# A helix and a strand against A8XHQ1

The starting design was an 87-residue minibinder that laid its first helix and second strand against the protein with UniProt accession A8XHQ1.

Target sequence: MVQIWQMEPYPCGDPRLPHHLFPPKKITPDELSKRTGTLYWKLDTLDQVALAKRLTTLKLEHNFKKEDIFTLDAETTANFDDKIEELFEESSVPFEQARMIIEGSAYYDVEDKNGQWVRIFCEYGDLILIPSNTCFRFTTTPKNFVKMRRFYKEEEGN

Starting binder: SKTYRIEIRIEFDSPLEAFEKAELFLIKLAEIAREHGLTIRVEIRETEDGKIEIRFEIEGVSEEVAREIAELIREYFPDAEVEIRKE

This is the structural model for those sequences.
């Protein structure tokens, strides 16, 4: 089961820590969608034919013409600390994007309609779709490692 | 060690064929990327002739990994245009 929780309003210290409320407030994928418009799927990465069909459908339905494979790894990424800090800056773009975790783990934070932040703990096989004009931010977990496929509509995607 | 850049260009008659065949190849590339730290970018565009072109750019590959990718390309896309350059 994917772990999603409401974040504390002013997270202090290392962004890579959980930063949940006291007591923790878990969020379902349905609640995530209703609050933020963000969609979630767990993909079956062991069935490559089914995976290919699902991702083909995703790319056709959303007109995702650009993608990359992105790696962030404290052991190999140059200027890792600067890069992780930059990626945690709040971002909003006028197009939808998708992310699929293929190795490691990451947090994606999305802001809801009331200005509250929800944190998605993304692991292997997790796919999220972030709607246009939604504020989001990204970090790793304390393991400092993630590989993911990123999907974009725009020619210059972000 | 030395690294290489690979560019792959493939044309298809339809968007469905393009996305489907490219995705099967990308799943295999993602497995290689997990093992070897590759940077991969993909772009899909419509050509002036109305065909669908997919361009793959793969960076940071060792010579051994470049050969592995070349073999995979020949398996999936025998007619692909492939360019390999030293970075």

On the binder's helix, F19, E23, L24 and I27 met a target helix spanning Q48 to L60, with E23 forming salt bridges to target K59 and R149. On the binder's strand, I40, V42 and I44 made backbone hydrogen bonds with target I69, E67 and K65. Every structure and effect described here was predicted, with no input from binding measurements.

A script chose the swaps, building each mutant on the best design so far, called the template.

## The first helix and the N-terminus

The first mutant, S1G+F19L, was computed to be favorable and became the template. Binder F19 had rested against target K59 and L60, whereas the smaller leucine only grazed T56 and L60. Binder E20 and L24 gained contacts with target T56 and Q48, respectively, so removing the ring may have let the helix settle. Position 1 made no lasting contact, though neither swap was tested alone.

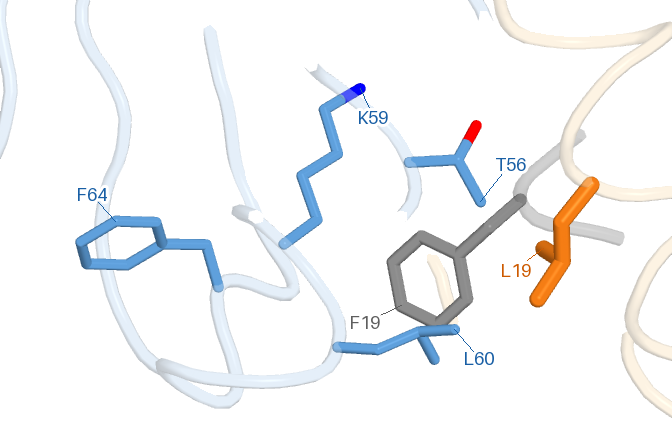
F19L beside target T56, K59, L60 and F64, with the old side chain gray, the new one orange and target residues blue. The close-ups each come from a single predicted structure, whose polar contacts are dashed; only those that persist from model to model count as bonds in the text.

With G1S+E87D, the modelled interface probably deteriorated, and the template was kept. These residues sat at the binder's two ends, neither engaging the target before or after, so the contacts offered no explanation.

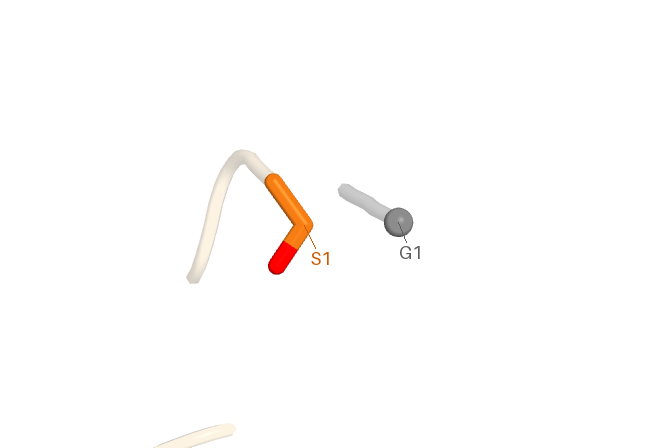
G1S, with no target residue near enough to draw.

G1S+S14D left the modelled interaction about the same and was set aside. Both loop positions stayed off the target. Binder L19 settled against target T56 and L60 while binder L24 lost target Q48, possibly an even trade.

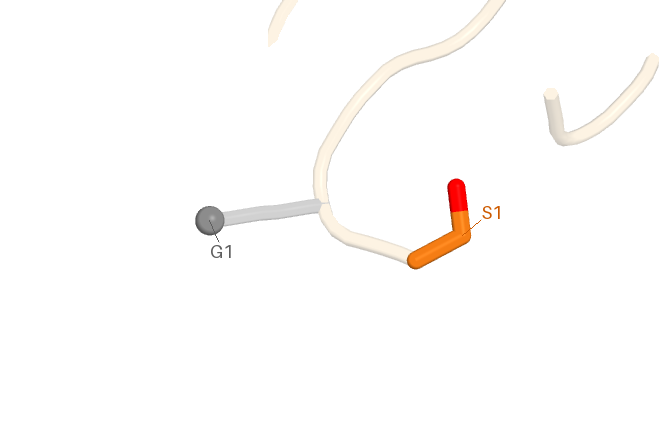
G1S, with the old binder overlaid on the new pose and no target residue nearby.

G1S+K28E was computed to be roughly neutral and was not adopted. Binder K28 had hydrogen-bonded to target Q48, which the glutamate merely brushed, and binder E31 lost its bond to Q48 too. Either those bonds mattered little, or a new backbone hydrogen bond between binder R34 and target K147 compensated.

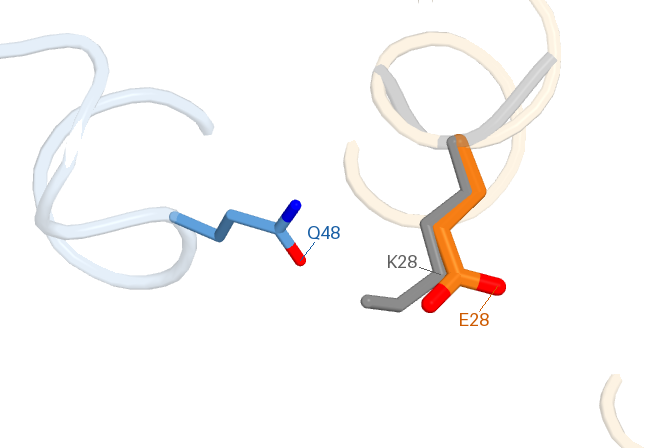
K28E beside target Q48.

## The scaffold around the binding face

G1S+L72R was predicted to destabilize the complex greatly and was dropped. Position 72, in the binder's second helix, had no lasting target contact with either side chain. Yet binder A33 lost its contact with target I69, and binder E43 its salt bridge to target K66. Putting a charge in place of a hydrophobic leucine may have disturbed the fold supporting them.

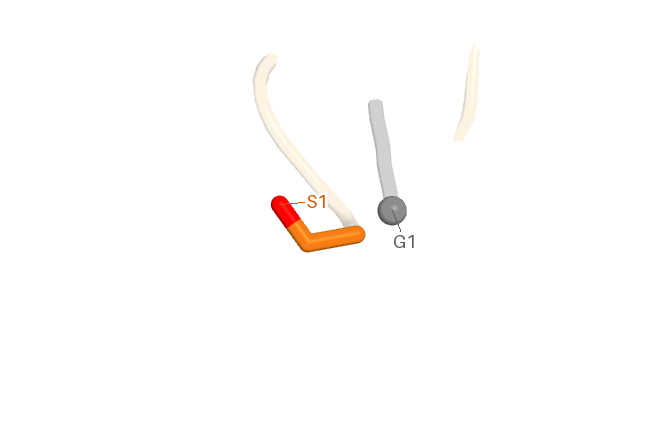
G1S, with no target residue in range.

For G1S+E11T, the modelled interface improved slightly, making this the template, with serine back at position 1. Neither glutamate nor threonine at position 11 engaged the target, but threonine generally suits strands and may have steadied the binder's first one. Binder L26 gained a contact with target R149, while binder L24 and A33 lost theirs with target A52 and I69.

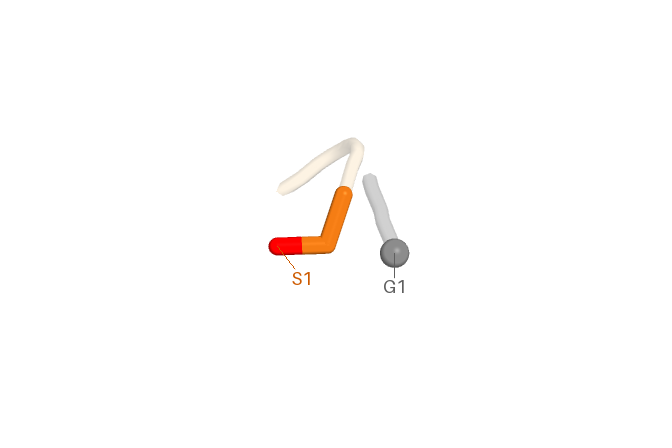
G1S, without any neighboring target residue to show.

T11E+K21A was expected to be a much weaker binder and was discarded. Neither position held the target, and binder L19 and L24 actually gained contacts with target T56 and A52. The contacts therefore left this large decline unexplained.

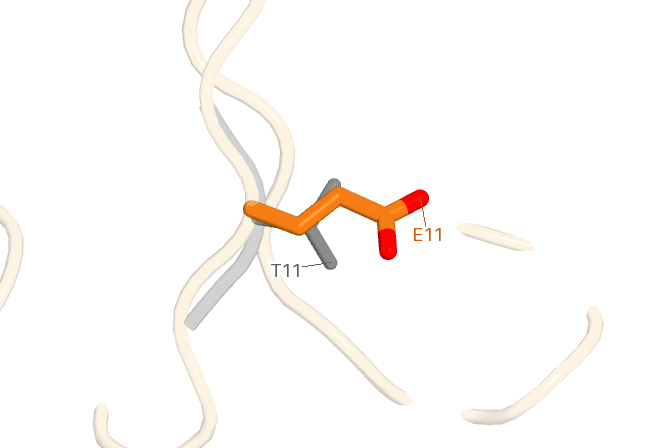
T11E, with no target residue near enough to draw.

The modelled interaction got weaker with T11E+L16I, so the template stood. At position 16 in the binder's first helix, leucine and isoleucine alike skimmed target T56 and L60. Isoleucine branches close to the backbone and suits helices less well, which may have added to any cost of losing T11.

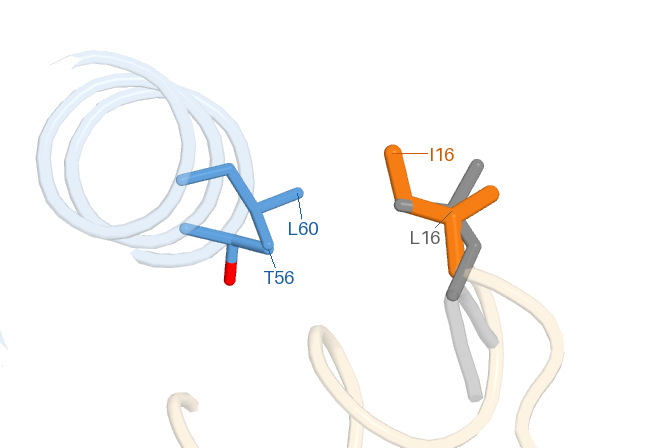
L16I beside target T56 and L60.

T11E+E63P+V65Q made little predicted difference and was not kept. None of these positions engaged the target, with 63 and 65 lying in the binder's second helix. Binder L19 and R34 gained backbone hydrogen bonds to target T56 and K147, perhaps offsetting lost contacts with target K53 and R149. The result suggested that T11E alone did not explain the previous two declines.

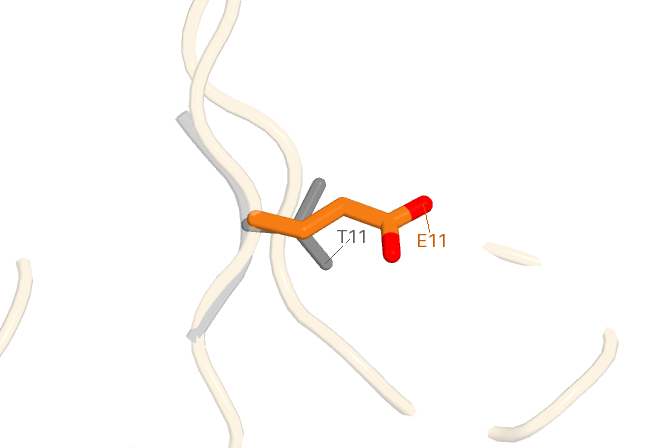
T11E, with no target residue nearby.

## Where the binder meets the target's strands

L26M+D49N+E81K was predicted to stabilize the complex and became the template. Binder L26 had reached only target R149, whereas methionine also lay against E67 and I69. Its longer, flexible side chain plausibly fitted the nonpolar parts of this surface better. Binder positions 49, in a loop, and 81, in the fourth strand, stayed off the target, but both swaps made the binder less negative and may have contributed.

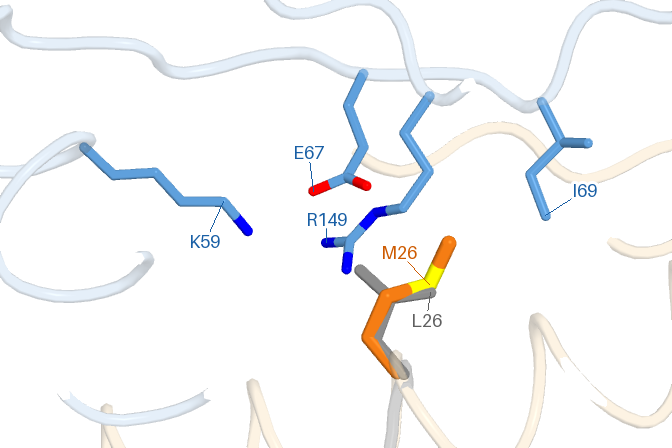
L26M among target K59, E67, I69 and R149.

A30V left the modelled interface about as good as before and was passed over. In the binder's first helix, alanine had lightly touched target I69 and I102. The bulkier valine pressed against I102 and R149, and binder R34 reached target Y124. There was apparently room for more bulk, but no reward for it.

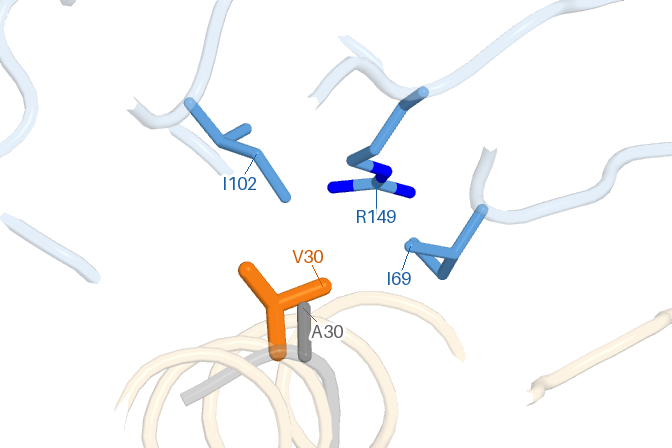
A30V beside target I69, I102 and R149.

I32L+I44M was expected to bind about as well as the template, which stayed. Binder position 32 made no lasting contact. At 44, methionine lost isoleucine's packing against target K65 but kept the backbone hydrogen bond, suggesting that strand pairing mattered more there than the side chain.

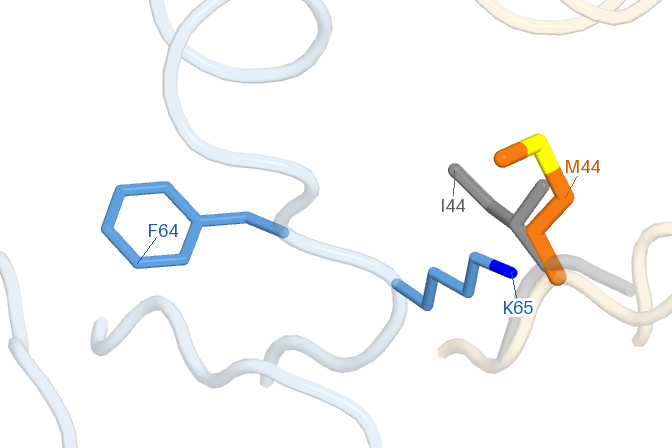
I44M beside target F64 and K65.

The single swap M26S was computed to be strongly unfavorable and was rejected. Methionine had spanned target E67, I69 and R149, but with serine the binder could not be placed reliably, leaving its contacts unknown. A small polar side chain presumably could not supply the packing that leucine or methionine had offered.

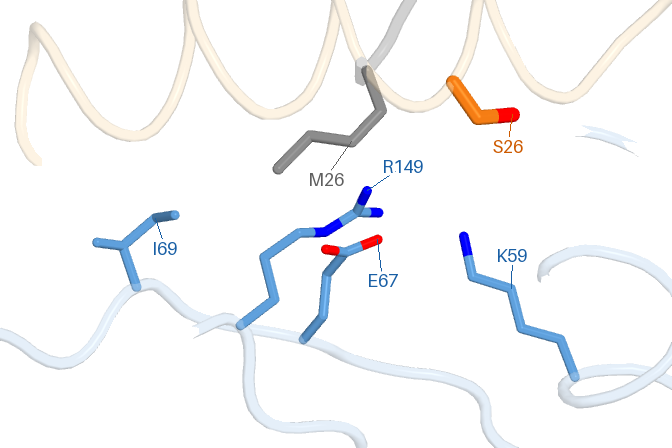
M26S with target K59, E67, I69 and R149.

With R41Y, the modelled interaction hardly changed, and the template was retained. On the binder's pairing strand, arginine had grazed target E67 and D68, while tyrosine leaned on K66. That packing may have been offset by removing a positive charge near acidic residues, or by binder L24 losing contact with target A52.

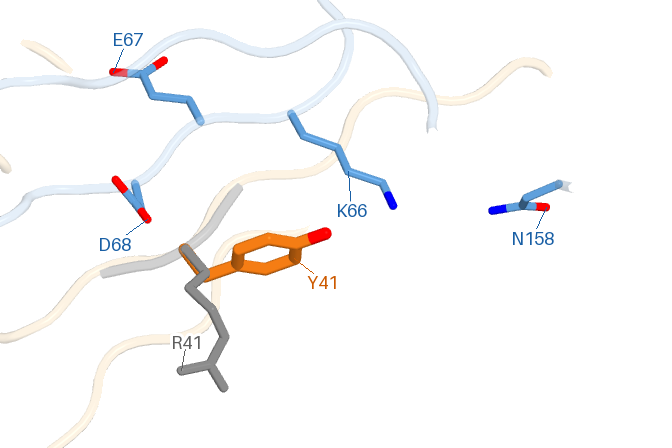
R41Y among target K66, E67, D68 and N158.

## The interface as a whole

The best design carried E11T+F19L+L26M+D49N+E81K and was expected to be a much stronger binder than the starting design, with a confidently modelled interface.

Final binder: SKTYRIEIRITFDSPLEALEKAELFMIKLAEIAREHGLTIRVEIRETENGKIEIRFEIEGVSEEVAREIAELIREYFPDAKVEIRKE

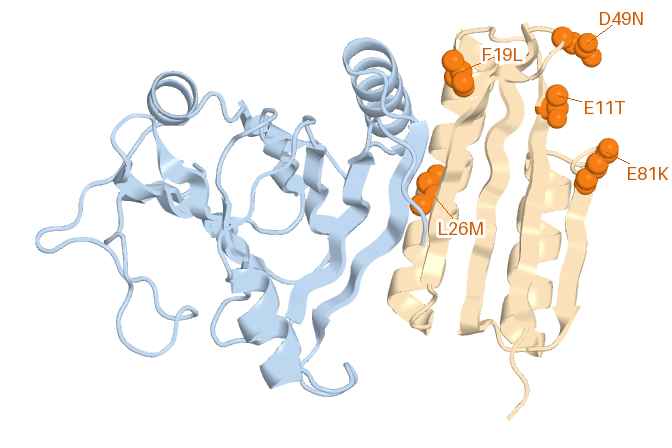
The final complex, with the target pale blue, the binder pale orange and side chains that differ from the start as orange spheres.

The predictions favored a binder that paired I40, V42 and I44 with the target's K65 to I69 strand through the backbone, with some side-chain freedom at 41 and 44. Against the target's helix, the favored design placed hydrophobic L19, L24 and I27, alongside E20 and an acidic E23 bridging to target K59 and R149. Of these helix positions, only 19 was varied, and leucine was in the preferred design.

At binder position 26, the predictions favored a sizeable hydrophobic side chain, with methionine reaching target E67, I69 and R149. The clearest thing to avoid was a small polar residue there. Mutants containing L72R, K21A or L16I also fared worse, although those swaps were never isolated, so the predictions favored preserving the binder's helices even where they had little or no contact with the target.